# Editing a helical minibinder against shikimate kinase

The target was bacterial shikimate kinase, an enzyme of the pathway to aromatic amino acids. Every structure and binding outcome here was predicted by computer rather than measured.

Target sequence: MDRIYIVGYMGAGKTTAARRLAQRMGWEVVDTDALFEEKYKISVNDFFNKYDEPLYRKLESEVLKATESLDHVVVSTGGGTACFFDNMDWMNQHGLTVFLRISPQAAVDRVIHSRHKRPLVEGKSEEELTEFVNQHYASRLPFYEQARITAKSEDFDIESLMEAIKDIL

Starting design: MSEIIDILIEMMSFLNSEERFLREELKESGGNPEIQKELEAVEEIDKKVFKLLNKELKKDEEQ

The two are predicted to dock like this:
């Protein structure tokens, strides 16, 4: 298996975790948001604001599935990627999936500190954000939990993750 | 996905690239009105491409 997919909620630190894992494995890191932005010549946030979510999700899924041609990569995915179409099942068939789990409270805190960069939460009050995140994360959790490995974000332990990967490989 | 949908998506990507280029030129020129006018024309075309793309995607889903 030559691909690892990092899934998880917004604010979990997926790109940072992906870089650390890739460095330890001697692999490359790929960020699907970066691939999207390079292909369509527009940032994910601007795409959401200029166009709409259904179009974004369709093109996001195509970008994800194009990673099939890459080997020895750790792929950081967007917070919603696993939750649409057959994407989660697809990732499980084409690589090893890792859910970078964040507690609901930590997710709220990280979203509050970055809400101006996130189209789904832009403009919400702190109280509105708390309720939104709790409900939104709960609705997405069943998708992330289909991952082969779960690793904690808050006390990210790269050694434990490496051991879990070795046990499967 | 129909050939028309593929072409419209390619046009969208091209228009986004052109908008980024024109925004950079506008900034470097200190707000040149001719560049601003060109940017607005490209943005208007982009809106039309998006409307057509949505129309075509709806037809594809209904089949």
């Amino acid at each position: 298996m030559d691909r690892i997919y990092i899934v998880g909620y917004m604010g979990a630190g997926k790109t940072t975790a992906a870089r650390r894992l890739a460095q330890r494995m001697g692999w490359e890191v790929v960020d699907t948001d970066a691939l999207f932005e390079e292909k369509y010549k527009i940032s994910v946030n601007d795409f959401f604001n200029k166009y709409d979510e259904p179009l974004y999700r369709k093109l996001e899924s195509e970008v994800l599935k194009a990673t099939e041609s890459l080997d020895h990569v750790v792929v950081s995915t967007g917070g919603g990627t696993a939750c649409f179409f057959d994407n989660m099942d697809w990732m499980n068939q084409h690589g090893l999936t890792v859910f970078l789990r964040i507690s609901p409270q930590a997710a709220v805190d990280r979203v509050i500190h970055s809400r101006h960069k996130r189209p789904l939460v832009e403009g919400k009050s702190e109280e509105e954000l708390t309720e939104f995140v709790n409900q939104h994360y709960a609705s997405r959790l069943p998708f992330y939990e289909q991952a082969r490995i779960t690793a904690k974000s808050e006390d990210f332990d790269i050694e434990s993750l490496m051991e879990a990967i070795k046990d499967i490989l | 996905m129909s050939e028309i949908i593929d072409i419209l998506i390619e046009m969208m990507s091209f228009l986004n690239s052109e908008e980024r280029f024109l925004r950079e030129e506008l900034k470097e020129s200190g707000g040149n009105p001719e560049i601003q006018k060109e940017l607005e024309a490209v943005e208007e075309i982009d809106k039309k491409v998006f409307k057509l793309l949505n129309k075509e995607l709806k037809k594809d889903e209904e089949q």

The 63-residue binder began with two helices against the target. On the first, Ile9 and Ser13 rested on target Tyr40, Met12 on target Phe47 and Tyr51, and Ser17 on target Lys41. Binder Asn16 lay against target Lys41 and Ile42 and hydrogen-bonded to Lys50, Tyr51 and the Tyr40 backbone.

On the second helix, Phe50 covered target Tyr51, Asp52 and Leu55, while Leu53 met target Leu55 and Leu57 met target Lys58. Binder Glu19 and Asp46 formed salt bridges with target Lys50, and Asp46 also hydrogen-bonded to target Tyr51.

## 1. S13G/N16D

The predicted binding outlook for S13G/N16D was strongly negative. The model could not place this variant reliably. Glycine removed the side chain facing target Tyr40, and aspartate lacks the amide that let binder Asn16 donate hydrogen bonds.

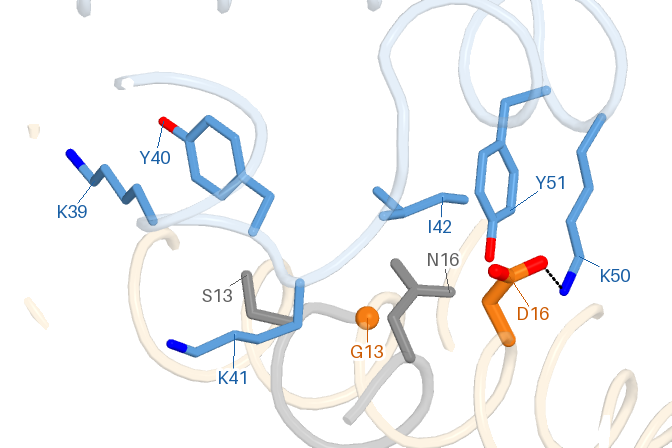
N16D and S13G near target Tyr40, Lys50 and Tyr51, with old side chains gray, new ones orange and target residues blue. The close-ups each come from a single predicted structure, whose polar contacts are dashed; a bond that most other predictions lack is treated as absent in the text.

## 2. M12F/S13V

M12F/S13V rendered the binder far less potent in the prediction, with no dependable docking. A rigid ring may fit poorly where flexible Met12 lay against target Phe47 and Tyr51, although valine also added bulk beside target Tyr40.

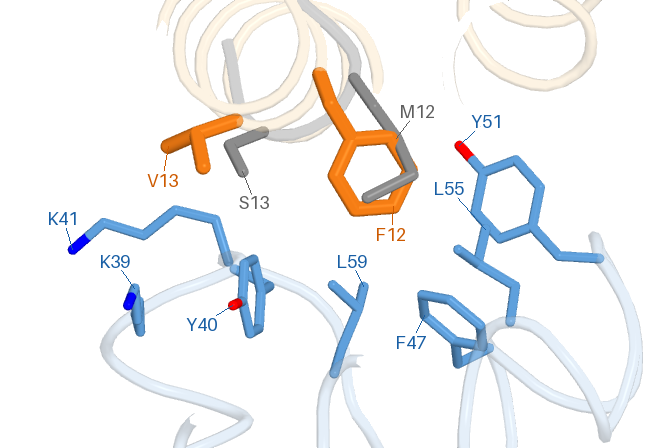
M12F and S13V with target Tyr40, Phe47 and Tyr51.

## 3. S13E/N16D/R20I/F50L

By the model's reckoning, S13E/N16D/R20I/F50L bound far more weakly than the starting design. Its placement was uncertain. The binder gained acids near target Tyr40, lost an arginine grazing target Lys41 and gave up the ring covering target Tyr51, so no single cause stood out.

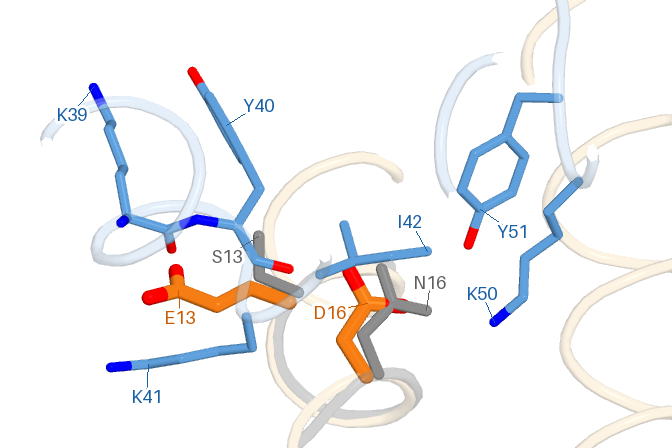
N16D and S13E, laid onto the earlier design's pose, near target Tyr40 and Lys41.

## 4. M12N/D46A

For M12N/D46A, the computed outlook was much worse. No trustworthy complex emerged. Both binder positions had touched target Tyr51: asparagine is shorter and more polar than methionine, and alanine cannot supply the aspartate's hydrogen bond or salt bridge.

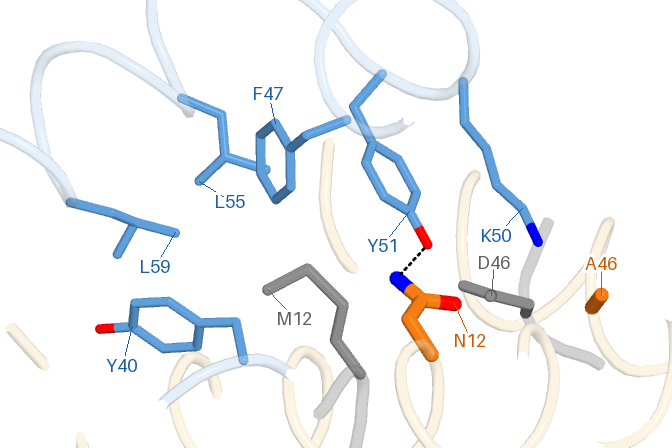
M12N and D46A with target Phe47, Lys50 and Tyr51.

## 5. M1D/F50R

M1D/F50R sharply reduced predicted potency, leaving the binding geometry unresolved. Binder Met1 had no lasting target contact, so suspicion fell on the charged arginine replacing Phe50 over target Tyr51 and Leu55.

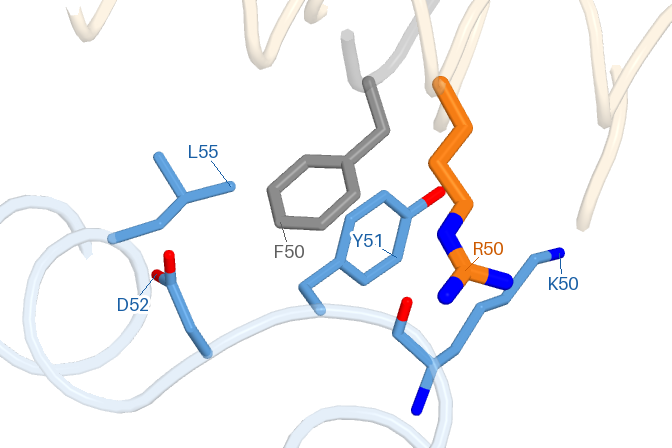
F50R with target Tyr51, Asp52 and Leu55.

## 6. E19D/F50I

The model judged E19D/F50I a far weaker binder than the starting design and found no convincing fit. Aspartate kept the charge facing target Lys50 but shortened its reach. Isoleucine stayed hydrophobic but offered target Tyr51 no flat face.

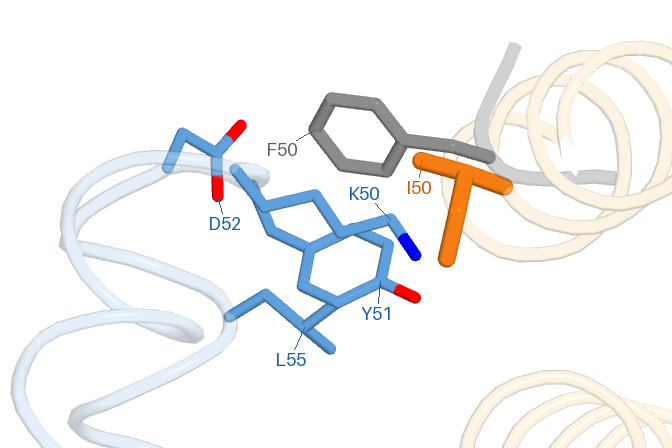
F50I beside target Tyr51 and Leu55.

## 7. E19R/F50M

The predicted outlook for E19R/F50M was very poor. Docking was again unreliable. Arginine put a positive charge where the binder had paired with target Lys50, and methionine may have substituted poorly for the Phe50 ring.

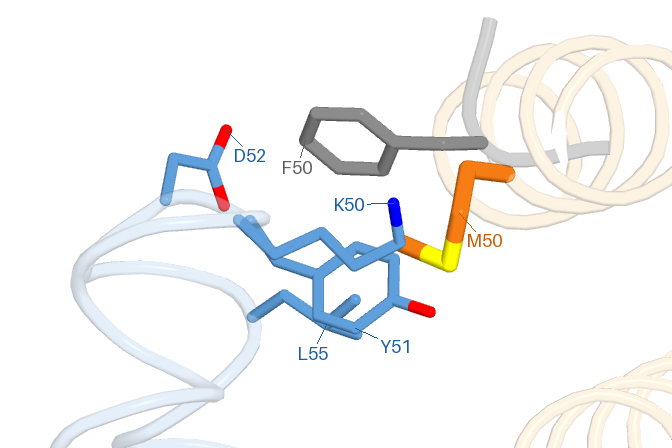
F50M near target Lys50, Tyr51 and Leu55.

## 8. S13V/D46N

S13V/D46N left predicted potency about the same and was not kept. Binder Val13 touched target Lys41 as well as Tyr40. Binder Asn46 lost the salt bridge to target Lys50 but kept the hydrogen bond and packing with Tyr51. That bridge thus seemed dispensable here, unless valine compensated. Valine's acceptability also pointed to M12F as the likelier problem in variant 2.

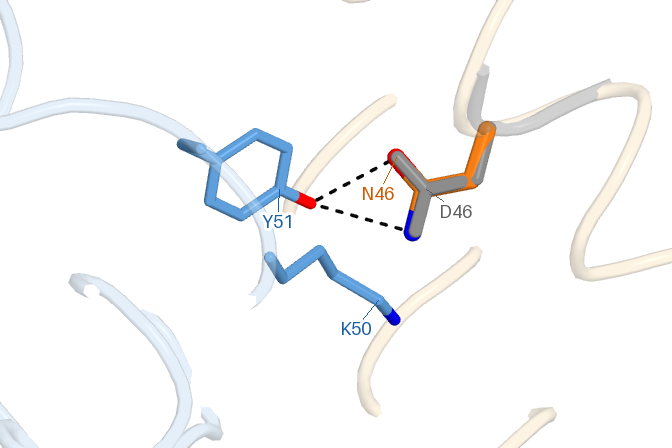
D46N with target Lys50 and Tyr51.

## 9. N16W/D46V

As modelled, N16W/D46V bound far more weakly than the starting design, without a credible orientation. Tryptophan was probably too bulky for the niche of binder Asn16, and valine's side chain could not hydrogen-bond to target Tyr51.

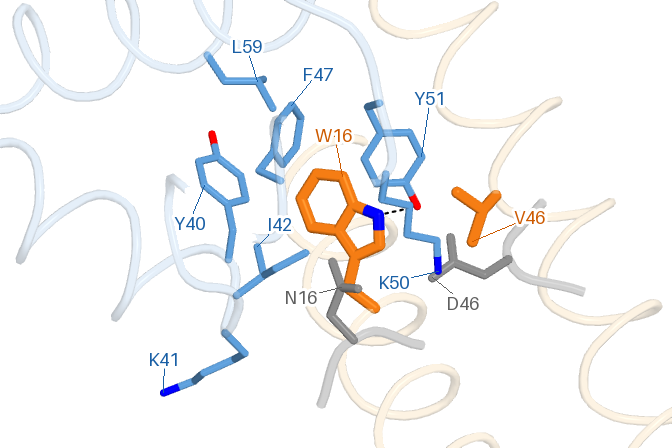
N16W and D46V among target Ile42, Lys50 and Tyr51.

## 10. E19Q/F50N

E19Q/F50N had a strongly negative computed outlook. The model could not settle on an arrangement. Glutamine neutralized a partner of target Lys50, while small, polar asparagine offered little cover for target Tyr51 and Leu55.

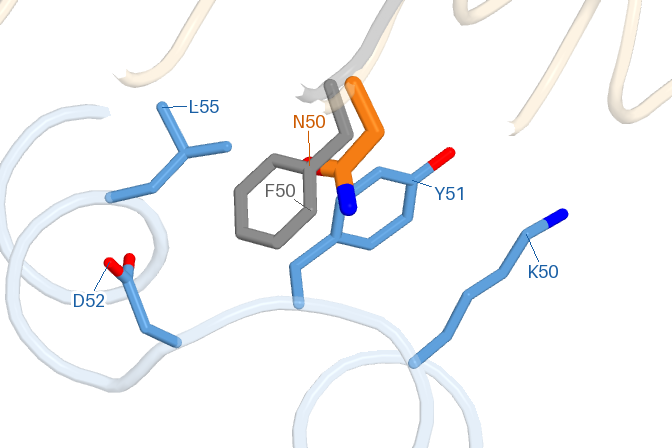
F50N with target Tyr51, Asp52 and Leu55.

## 11. S13E/N54D

S13E/N54D made the binder less potent in the model. Binder Glu13 stayed against target Tyr40 and gained a salt bridge to Lys39. However, binder Asp54 put a negative charge near target Asp52, and binder Asn16 lost its hydrogen bond to the target's Tyr40 backbone. These costs may have outweighed the new bridge.

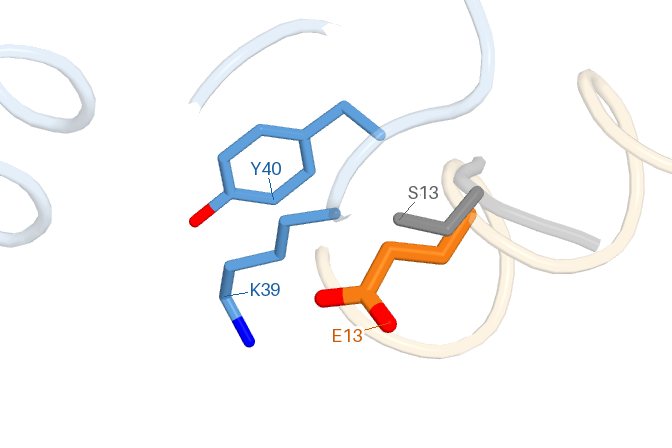
S13E with target Lys39 and Tyr40.

## 12. M12F/N16E

By the model's estimate, M12F/N16E bound far more weakly than the starting design. Its position on the target was doubtful. Both edits enlarged binder side chains next to target Tyr51, and glutamate also removed the Asn16 amide.

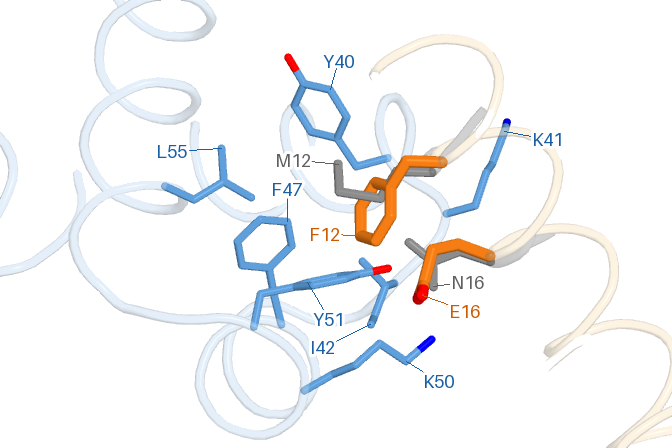
M12F and N16E, laid onto the earlier design's pose, near target Phe47, Lys50 and Tyr51.

## 13. S13T/N54K

The predicted outlook for S13T/N54K was positive, and both edits were carried forward. Binder Thr13 extended its contact from target Tyr40 to Lys41. Binder Lys54 formed a salt bridge with target Asp52, which asparagine had only brushed. Together with variant 11, this suggested a preference for positive charge there, though position 13 changed both times.

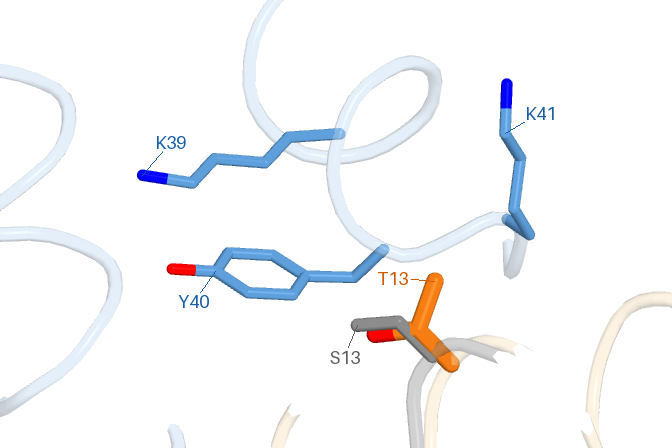
S13T beside target Tyr40 and Lys41.

## 14. S17G/E43N

S17G/E43N raised predicted potency further, and both edits were kept. Binder Gly17 largely withdrew from target Lys41, while binder Arg20 settled against that lysine, perhaps using the freed space. Binder Asn43 only skimmed target Lys50, so its contribution was unclear.

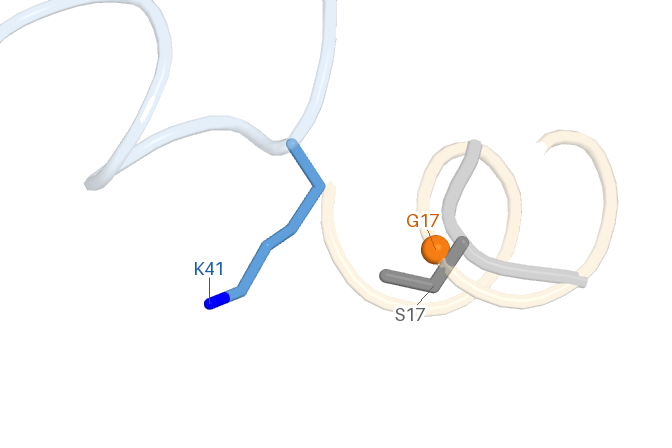
S17G beside target Lys41.

## 15. I9L/G17D/R20Q/K54Y

The model rated I9L/G17D/R20Q/K54Y far weaker than the best design so far. Binder Leu9 shifted from target Tyr40 to Leu59, binder Met12 picked up Tyr40, and binder Asp17 leaned on target Lys41. But Gln20 lost the arginine's packing and backbone hydrogen bond with that lysine, and Tyr54 gave up the bridge to target Asp52. The new packing apparently could not repay those losses.

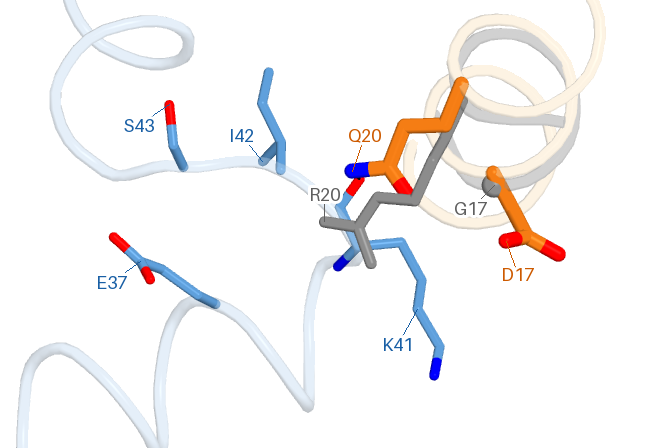
R20Q and G17D around target Lys41 and Ile42.

## 16. M12I/T13Y/D46Y/K54N

For M12I/T13Y/D46Y/K54N, the computed outlook was far worse, with no reliable complex. Tyrosines may have crowded target Tyr40 and Tyr51, branched isoleucine replaced the binder's flexible Met12, and asparagine removed the charge facing target Asp52.

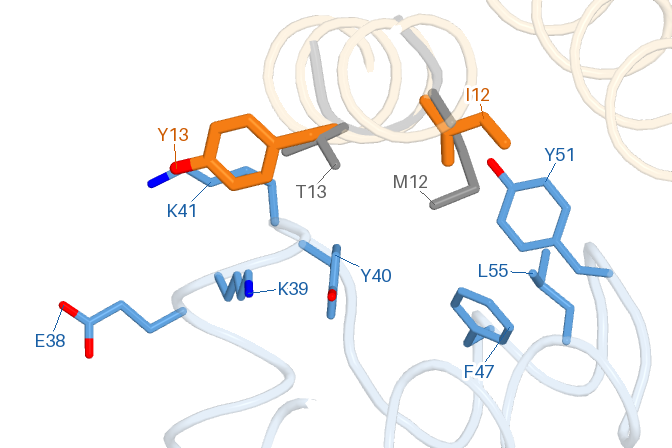
T13Y and M12I, laid onto the earlier design's pose, near target Tyr40, Phe47 and Tyr51.

## 17. D6R/E34R/K55E/L57E

D6R/E34R/K55E/L57E rendered the binder more potent in the prediction, and all four edits were retained. Binder Arg6 formed a salt bridge with target Glu62, where aspartate had made no lasting contact. Binder Glu57 turned leucine's packing against target Lys58 into another bridge. These pairs plausibly drove the gain, even as binder Met12 lost target Phe47. Binder positions 34 and 55 remained without stable target contacts.

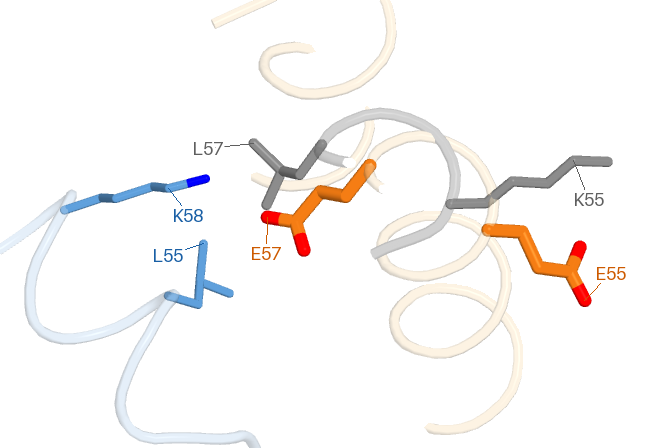
L57E and K55E, with target Leu55 and Lys58.

## 18. M12S/R20H/N43V/E57Q

By the model's reckoning, M12S/R20H/N43V/E57Q bound far more weakly than the best design so far. Binder Ser12 traded packing for a hydrogen bond with target Tyr51. His20 lost target Lys41, Val43 lost its faint touch on target Lys50, and Gln57 lost the bridge to target Lys58.

The disruption spread: binder Asn16 and Asp46 stopped hydrogen-bonding to target Tyr51, and binder Glu19 lost its salt bridge. New packing by binder Met1 on target Leu59 and binder Leu53 on target Tyr51 evidently fell short.

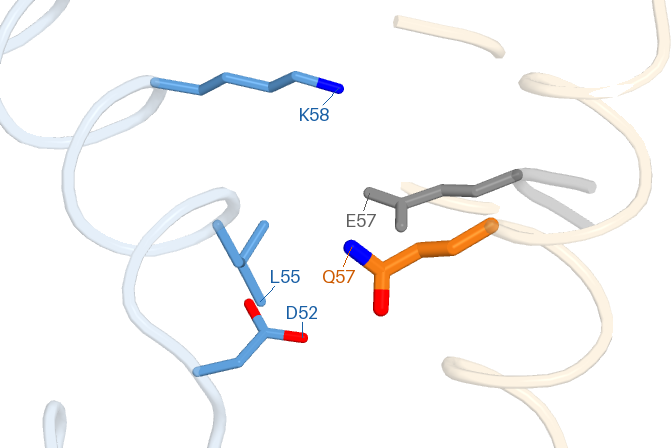
E57Q with target Asp52, Leu55 and Lys58.

## 19. G17T/E19I/R20E/K54A

The predicted outlook for G17T/E19I/R20E/K54A was strongly negative. The model could not dock it convincingly. The edits removed the binder's charged partners for target Lys50 and Asp52, replaced the arginine holding target Lys41, and refilled the space at binder position 17.

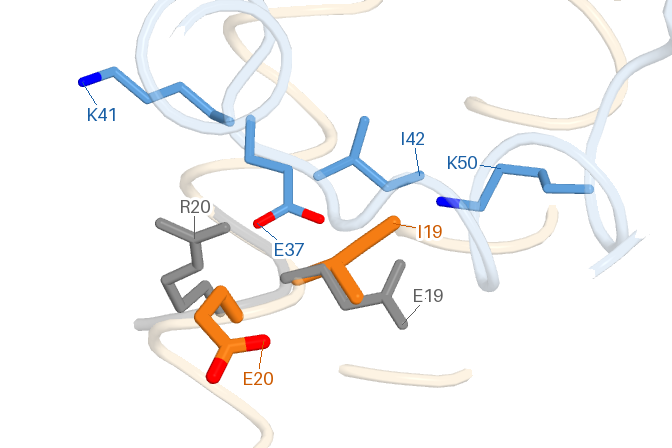
R20E and E19I near target Lys41 and Lys50.

## The resulting design

Variant 17 was the best overall, with a confidently modelled interface and far better predicted binding than the start. It carried D6R, S13T, S17G, E34R, E43N, N54K, K55E and L57E.

Final design: MSEIIRILIEMMTFLNGEERFLREELKESGGNPRIQKELEAVNEIDKKVFKLLKEEEKKDEEQ

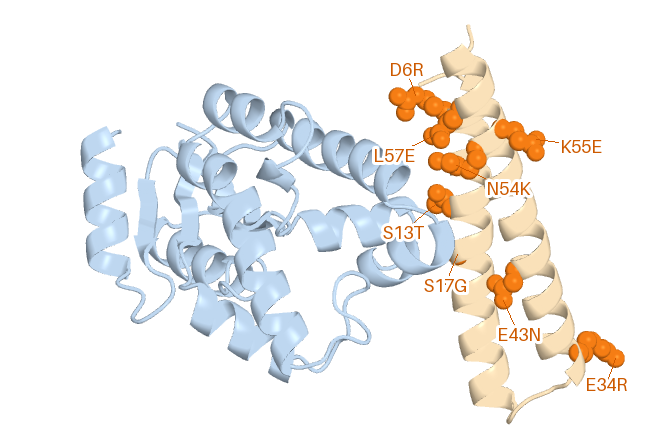
The final complex, target pale blue and binder pale orange, with side chains that differ from the start as orange spheres.

## What this target wants

Edits always came in groups, so preferences at single positions remain inferences.

At the center, the predictions favored flexible, hydrophobic Met12, the Asn16 amide and aromatic Phe50 around target Tyr51. Every variant that replaced one of them fared far worse. Binder position 46 suited a small hydrogen-bonding side chain, aspartate or asparagine.

Along target Tyr40 and Lys41, the predictions favored Ile9, a compact residue such as Thr13, and Gly17 alongside Arg20, which held the target lysine's backbone. Binder Leu53 supplied hydrophobic cover for target Leu55.

Around this core they favored complementary charges: binder Arg6 with target Glu62, Glu19 with Lys50, Lys54 with Asp52, and Glu57 with Lys58. They disfavored an acid facing target Asp52, bulky rings at binder positions 12, 13, 16 and 46, and new contacts gained at the expense of the hydrogen bonds around target Tyr51.